A helix tyrosine, close to a strand rich in lysine and arginine, is the landmark of this site on a DUF1659 domain-containing protein from Thermotogota. The binder is an antibody Fv, numbered sequentially along each chain. All structures and binding outcomes here are computed predictions, not measurements.

Target: MGLNDPVNVDLTQKVAVLILDTGVLKNEKPVLKRIRFPVLSTATNQQVYDAAYALAEYTEYSVYDIEIQNMDSLDPID

Starting Fv: VH: EVQLQQSGPVLVKPGASVKISCKASGYTFTDDFMHWVRQSNGKSLEWIGRIDPEDGEASYKHNFKDKASLTVDKSSSTAYMELHSLTSEDSAVYYCARLPLDYWGQGTTLTVSS VL: QAVVTQESALTTSPGETVTLTCRSSTGAVTESTPANWVQEKPDHLFTGLIAGTSIQFPGVPARFSGSLIGDKAALTITGAQTEDEAIYFCALWIDLEFVFGGGTKLTVL

A model of the two together, with the target as the first chain:
Amino acid sequence: MGLNDPVNVDLTQKVAVLILDTGVLKNEKPVLKRIRFPVLSTATNQQVYDAAYALAEYTEYSVYDIEIQNMDSLDPID
Amino acid sequence: EVQLQQSGPVLVKPGASVKISCKASGYTFTDDFMHWVRQSNGKSLEWIGRIDPEDGEASYKHNFKDKASLTVDKSSSTAYMELHSLTSEDSAVYYCARLPLDYWGQGTTLTVSS
Amino acid sequence: QAVVTQESALTTSPGETVTLTCRSSTGAVTESTPANWVQEKPDHLFTGLIAGTSIQFPGVPARFSGSLIGDKAALTITGAQTEDEAIYFCALWIDLEFVFGGGTKLTVL
């Protein structure tokens, strides 16, 4: 592997980020809690959204937001 | 890679207390609740409780409320379970597992023998 | 208190499809009582397969899927492999507690 080698992008990890509202306010802003769950790299945005809502059931908190975190490898082209 | 590495096996007498550790690596320790489960007689699984490593707040199954105490040390990414007033009925393998139970520790065998 | 019930044992053959079920004594399994499926292999090797009733995680073989079937949670293995011989636990999240079933011993012959 070297500088300027041509590369492929390989999406190897996708993580759902479940952002929960604790119901507590601090300085008139909600206190939030983040929980992260791995999902299939092929999961669609709708599948990630639905999974995050399903996983929110393991908590007493309500869903504030849902984010996707992608982690890709940059692999040299053979 | 996510790993939950637990402390080694423990042999104690009835009435003792023990503290089991669970060191997390490969993810952000404070992002997921840590659950504790035991397996008695090589079959039954019992949920003991969970702890939020962000603020140290724990909740317990009713019958473990006076048996177990859960804590965390965020600086070492380690969860702890202290078990009190042990009897032979507490002999089991104890596991930590992060929410959503995808990764489990290797287990800590506790033997309480008179 | 809720009791979670699973088949005690099932036998299948390589290539066959097998379904394990998980039911609650307190009522139907729903999205509000999400199910986990966990595999135990020899020497206390526990691996999560399914959470949230149907969520597939990376590293779990695609042949494992979770669903609701009628009033029960189900784990389906499509095209069983000999290495799938293990004990499978269901856990339901009910009233802020996990309640585990007794486990299903799956034999693959």

The tyrosine is target Y58, and light-chain P34, N36, G52, W93 and F98 gather around it, with heavy-chain R50 and L99. Heavy-chain aspartates pair with target K33 and R36, while light-chain CDR-L2 covers a hydrophobic stretch that includes target A51 and L55. Each mutant is built on the working design, the best so far, and compared with it.

The first mutant combines heavy-chain P100D, at a proline resting on target F37, with light-chain I55P, at an isoleucine against target A51 and L55. Predicted affinity is far lower. No reliable pose emerges, so the cause is uncertain, but moving prolines into and out of loops may distort them.

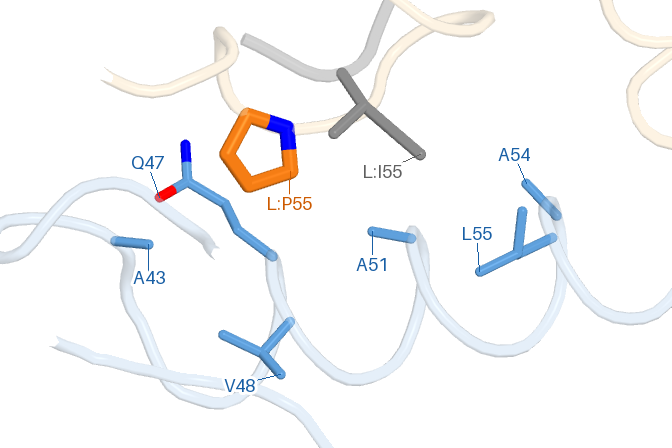
Light-chain I55P near target A51, A54 and L55, with the old side chain gray, the new one orange and the target's residues blue. Throughout, dashed lines are the polar contacts of just the one model drawn; the text follows the consensus of the predictions, so the two can differ.

Heavy-chain D31N alters an aspartate that forms a salt bridge with target R36, and light-chain F57Y a phenylalanine that grazes target L40. The pair is predicted to be neutral, and the working design stays. Heavy-chain N31 loses the salt bridge but still lies against target R36, with a backbone-to-backbone hydrogen bond that may compensate. The new tyrosine finds no lasting contact.

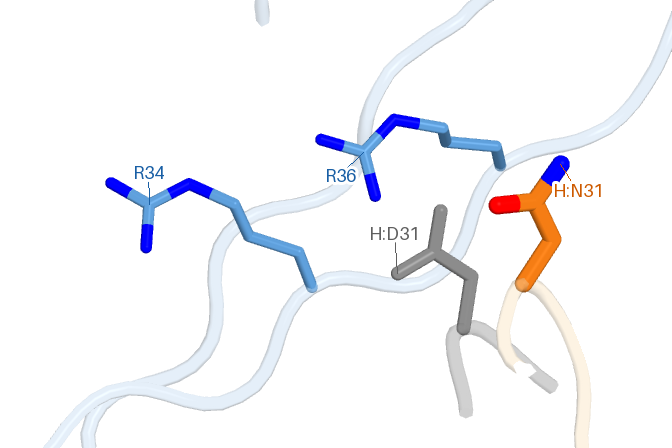
Heavy-chain D31N beside target R34 and R36.

Heavy-chain D55W replaces a salt-bridge partner of target K33, while heavy-chain P100E replaces the proline on target F37. This mutant is predicted to bind better and becomes the working design. The tryptophan lies against target V31, and the glutamate only brushes target R36 and F37. Target K33 keeps its salt bridge to heavy-chain D52 and gains hydrogen bonds to the backbone of heavy-chain T30 and D32. Trading a second acid for hydrophobic contact plausibly helps, though the two mutations cannot be separated.

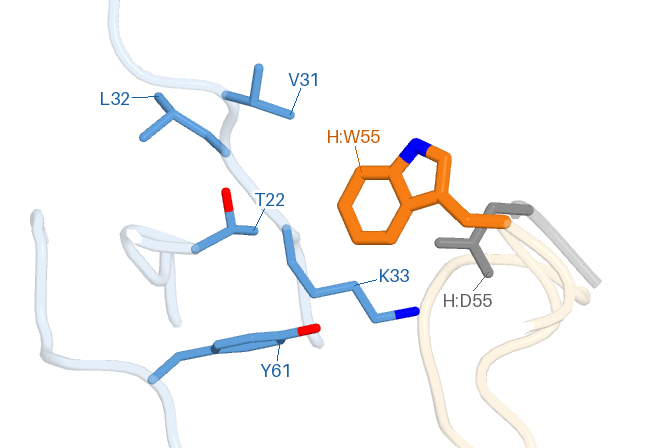
Heavy-chain D55W with target T22, V31, L32 and K33.

Next come heavy-chain F33R and D52N. The phenylalanine touches target K33, I35 and T59, and the aspartate pairs with K33. The calculation strongly disfavors the mutant. The arginine retains only target I35, the asparagine hardly reaches target K33, and the newly gained backbone bonds to that lysine disappear. Adding a positive charge and removing a negative one probably makes a poor home for a lysine, even though heavy-chain E57 now pairs with it.

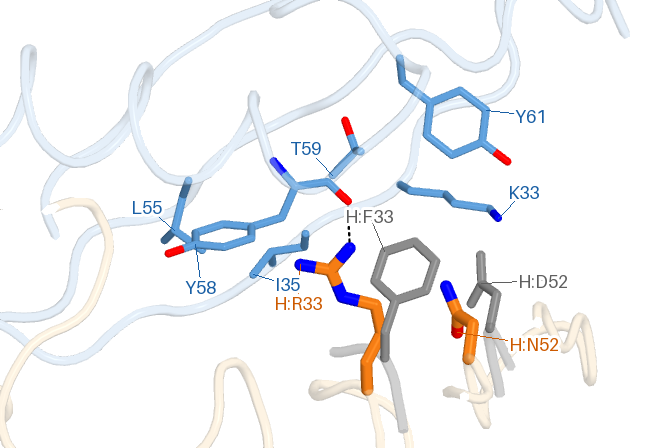
Heavy-chain F33R and D52N among target K33, I35, T59 and Y61.

Heavy-chain D31E lengthens the acid that holds target R36 by a salt bridge and a backbone hydrogen bond, and light-chain L96K changes a leucine lying against target E60. Predicted affinity is lower. The glutamate bridges both target R34 and R36 but lacks the backbone bond, while the lysine touches target E60 without forming a salt bridge. Either mutation could be responsible.

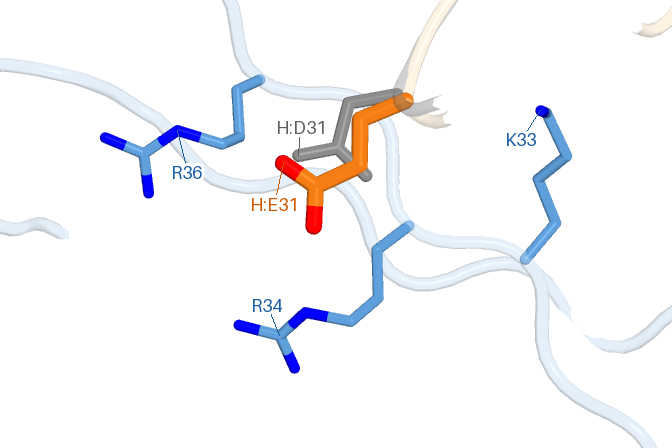
Heavy-chain D31E near target K33, R34 and R36.

Heavy-chain R50 donates a hydrogen bond to the backbone of target Y58, and light-chain L96 adjoins target E60. Mutating them together, as R50Y and L96W, is predicted to be highly deleterious. The tyrosine loses the hydrogen bond and only skims the target, although the tryptophan meets target T59 and E60. Heavy-chain D31 also loosens its hold on target R36. Aromatic bulk seems a poor substitute for arginine's polar reach beside this acidic loop.

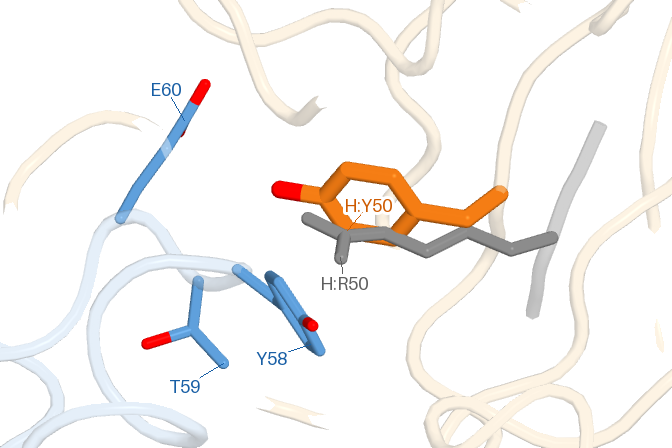
Heavy-chain R50Y facing target Y58, T59 and E60.

Heavy-chain E57R reverses a charge in faint contact with target Y61, and light-chain I55F enlarges the residue on target A51 and L55. The mutant is predicted to bind worse. The arginine gains a salt bridge to target E60, but light-chain L96 loses contact with that glutamate. The phenylalanine touches target F37, V39 and A51 while leaving L55, so a rigid ring may fit this patch less well.

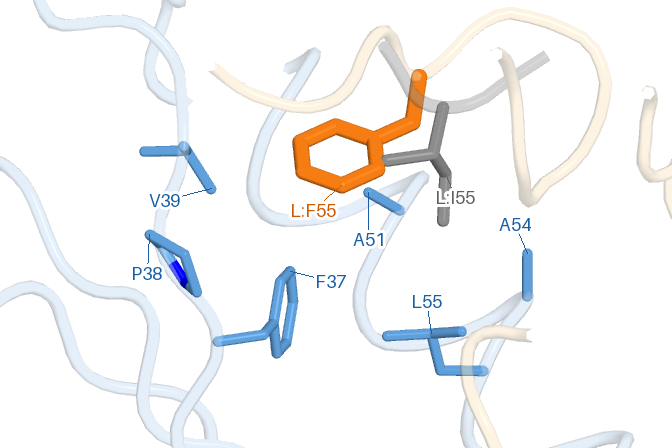
Light-chain I55F among target F37, V39, A51 and L55.

Light-chain G52D adds a side chain where the backbone hydrogen-bonds to target Y58, and light-chain I55P again replaces the isoleucine on target A51 and L55. Predicted affinity falls steeply, and the model cannot place the Fv with confidence. An aspartate might crowd the tyrosine, but both mutants carrying this proline lose a dependable pose, making it a suspect too.

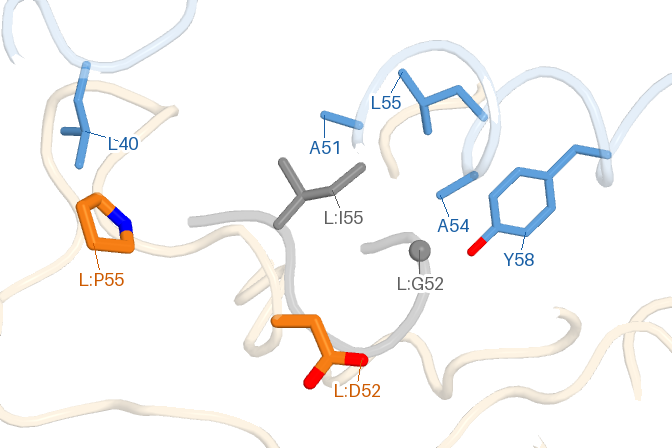
Light-chain I55P and G52D, laid onto the earlier design's pose, near target A51, L55 and Y58.

Heavy-chain D31E, at the partner of target R36, now comes with light-chain E31S, at a glutamate just within reach of target E57. The calculation favors this pair, and both mutations enter the working design. Heavy-chain E31 bridges target R34 and R36, this time keeping the backbone bond to R36. The serine makes little contact but may relieve repulsion from target E57. The contrast with the earlier D31E mutant casts suspicion on light-chain L96K.

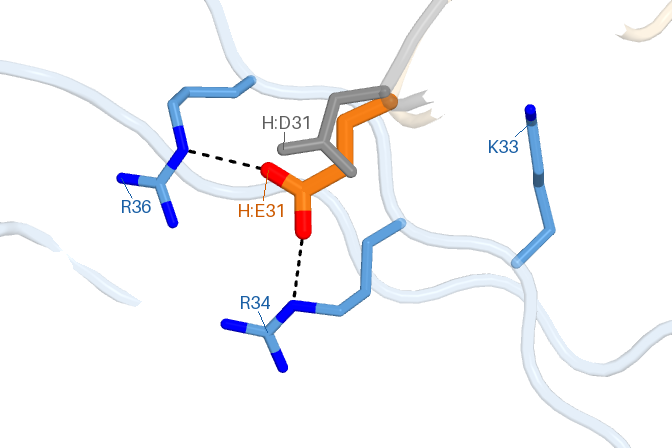
Heavy-chain D31E alongside target R34 and R36.

Three light-chain mutations follow: S32A, at a serine grazing target E57; I55M, over target A51 and L55; and L96K, next to target E60. Together they are predicted to bind much worse. The alanine has no steady partner, the methionine exchanges target L55 for F37, and the lysine stays against target E60. Heavy-chain E31 loses target R34 and its backbone bond to R36, suggesting that the disturbance spreads across the interface.

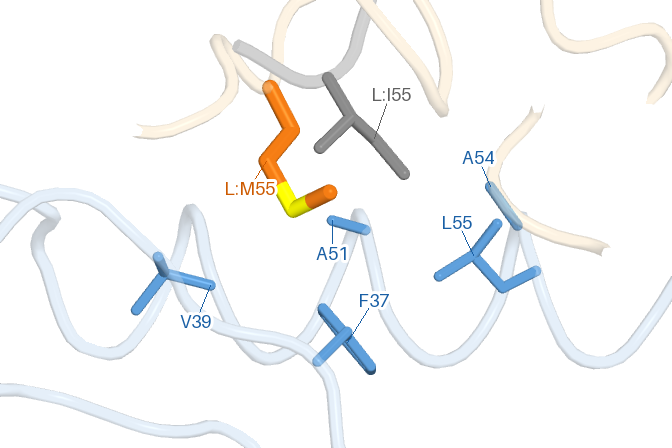
Light-chain I55M with target F37, A51 and L55.

Light-chain I55M and L96K are then tried without S32A, replacing the same hydrophobic contacts with target A51, L55 and E60. Predicted affinity is again far lower, so the drop does not require the alanine. Locally the contacts look attractive: the methionine spans target F37, A51 and L55, and the lysine forms a salt bridge with target E60. Yet heavy-chain E31 suffers the same losses. Every L96K mutant lacks that backbone bond to target R36, hinting that the lysine shifts how the Fv sits.

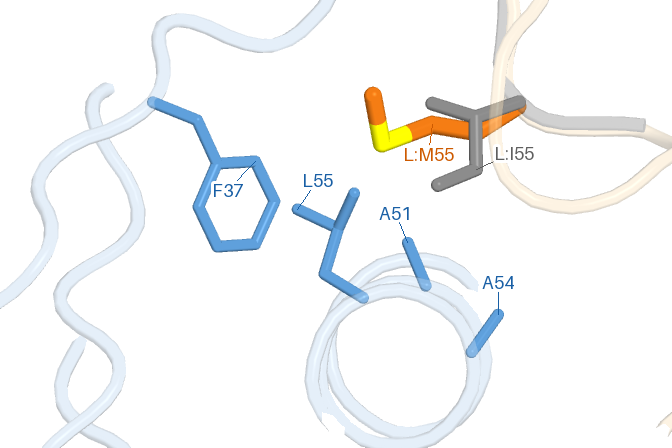
Light-chain I55M over target F37, A51, A54 and L55.

Heavy-chain F33Y adds a hydroxyl to the ring on target K33, I35 and T59. With it come heavy-chain L99V, at a contact with target Y58, and light-chain P34N, at a contact with target E57 and Y58. The combination is predicted to be severely deleterious. Without a trustworthy pose no single cause can be assigned, though two of the mutations alter the tyrosine's nonpolar surroundings.

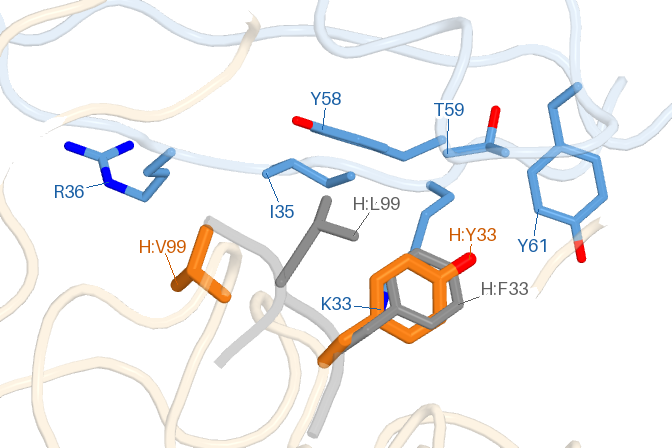
Heavy-chain F33Y and L99V near target K33, I35, Y58 and T59.

In the light chain, S31Q lengthens a residue near target E57, A51I enlarges a framework residue that skims target L55 and Y58, and P58F replaces a proline lying along target P38, V39 and L40. Binding is predicted to be far weaker. The glutamine stays peripheral, and the phenylalanine loses target V39. The isoleucine presses against target L55 and Y58, but light-chain I55 loses target L55. The added bulk may displace existing contacts more than it fills space.

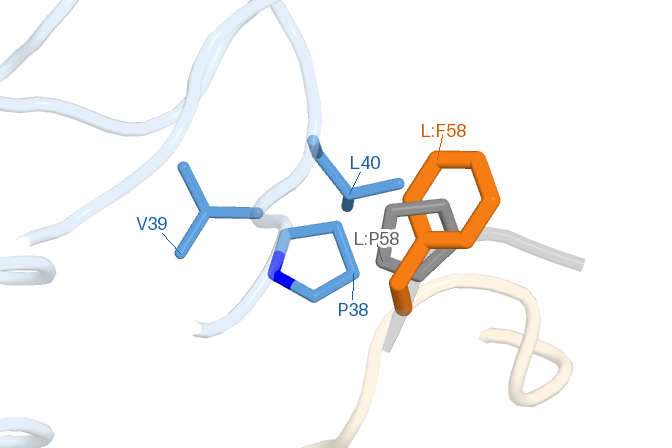
Light-chain P58F beside target P38, V39 and L40.

Heavy-chain F33V shrinks the residue on target K33, I35 and T59, heavy-chain P53A removes a proline at the fringe of target K33, and light-chain L96I reshapes the contact with target E60. The mutant is heavily disfavored by the calculation and yields no credible pose. All three substitutions of heavy-chain F33 occur in much poorer mutants, which suggests that the phenylalanine matters, though it is never changed alone.

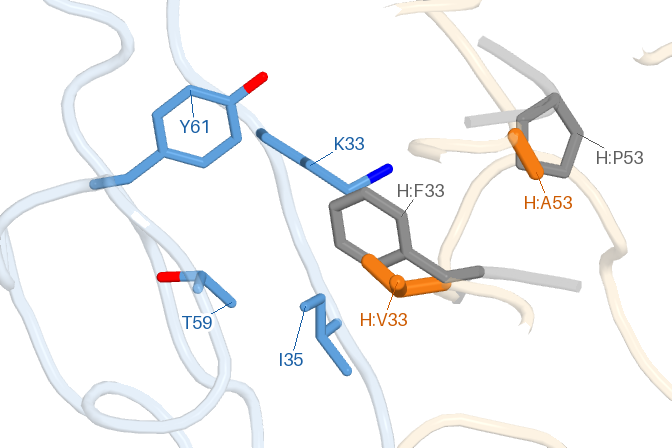
Heavy-chain F33V and P53A near target K33, I35 and T59.

Heavy-chain D102S, at a residue with no persistent target contact, joins light-chain S32A, near target E57, and light-chain I55M, over target A51 and L55. Predicted affinity is higher, and all three are carried forward. The methionine adds target F37 while keeping A51 and L55, as a flexible hydrophobic side chain can. Heavy-chain L99 moves from target Y58 to F37, and heavy-chain E100 settles against Y58. The serine and alanine gain no contacts, so any contribution from them is unexplained. Both light-chain mutations appeared earlier with L96K, which further implicates that lysine, although D102S also differs here.

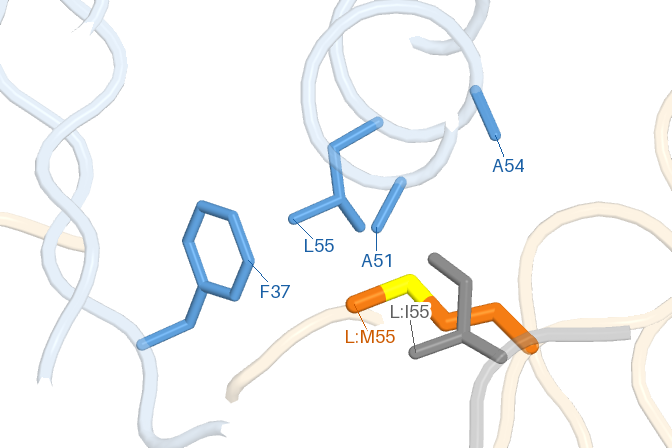
Light-chain I55M amid target F37, A51 and L55.

Light-chain M55K puts a charge on the residue spanning target F37, A51 and L55, and light-chain F57I removes a ring that now rests on target F37 and P38. The mutant is predicted to bind far worse. The lysine keeps only target A51, and the isoleucine makes no stable contact. Uncovering target F37 and bringing charge to a hydrophobic patch are likely costs.

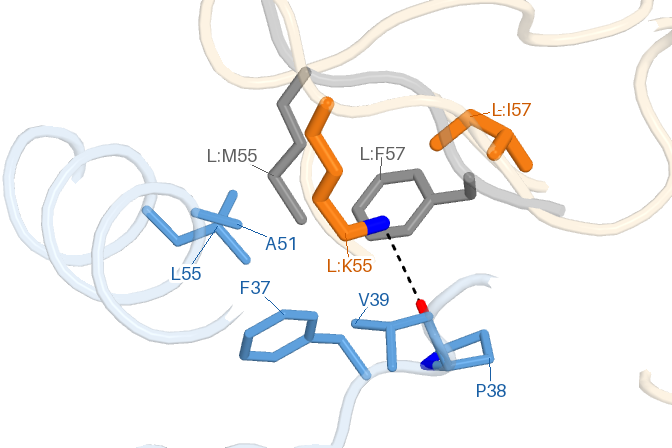
Light-chain M55K and F57I near target F37, P38, A51 and L55.

The best design therefore carries heavy-chain D31E, D55W, P100E and D102S, with light-chain E31S, S32A and I55M. It has a confidently modelled interface and is predicted to bind far better than the starting Fv.

Final Fv: VH: EVQLQQSGPVLVKPGASVKISCKASGYTFTEDFMHWVRQSNGKSLEWIGRIDPEWGEASYKHNFKDKASLTVDKSSSTAYMELHSLTSEDSAVYYCARLELSYWGQGTTLTVSS VL: QAVVTQESALTTSPGETVTLTCRSSTGAVTSATPANWVQEKPDHLFTGLIAGTSMQFPGVPARFSGSLIGDKAALTITGAQTEDEAIYFCALWIDLEFVFGGGTKLTVL

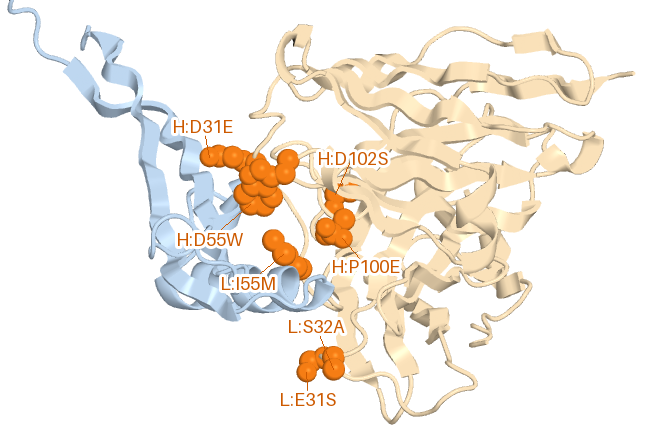
The whole final complex, with the target pale blue, the binder pale orange and side chains that differ from the start as orange spheres.

Since mutations always come in groups, the preferences for single positions are inferences. Around target Y58, the predictions favor keeping the enclosure intact: light-chain P34, W93 and F98 for nonpolar contact, and light-chain N36 and G52 with heavy-chain R50 for hydrogen bonds. Along the basic strand, they favor acids at heavy-chain 31 and 52, with glutamate reaching target R34 and R36 and aspartate holding K33. Beside these, they favor heavy-chain F33 over target I35 and a tryptophan at heavy-chain 55, which in the final model covers target T22, V31, L32 and K33.

For the patch formed by target F37, P38, V39, A51 and L55, the predictions favor a flexible hydrophobe such as methionine at light-chain 55, supported by light-chain F57 and P58. They disfavor mutants with proline, lysine or phenylalanine at light-chain 55, added bulk at light-chain 51 or 52, or lysine in place of light-chain L96. Above all, they favor keeping the hydrophobic patch covered and the backbone bond to target R36 intact over gaining a salt bridge to target E60.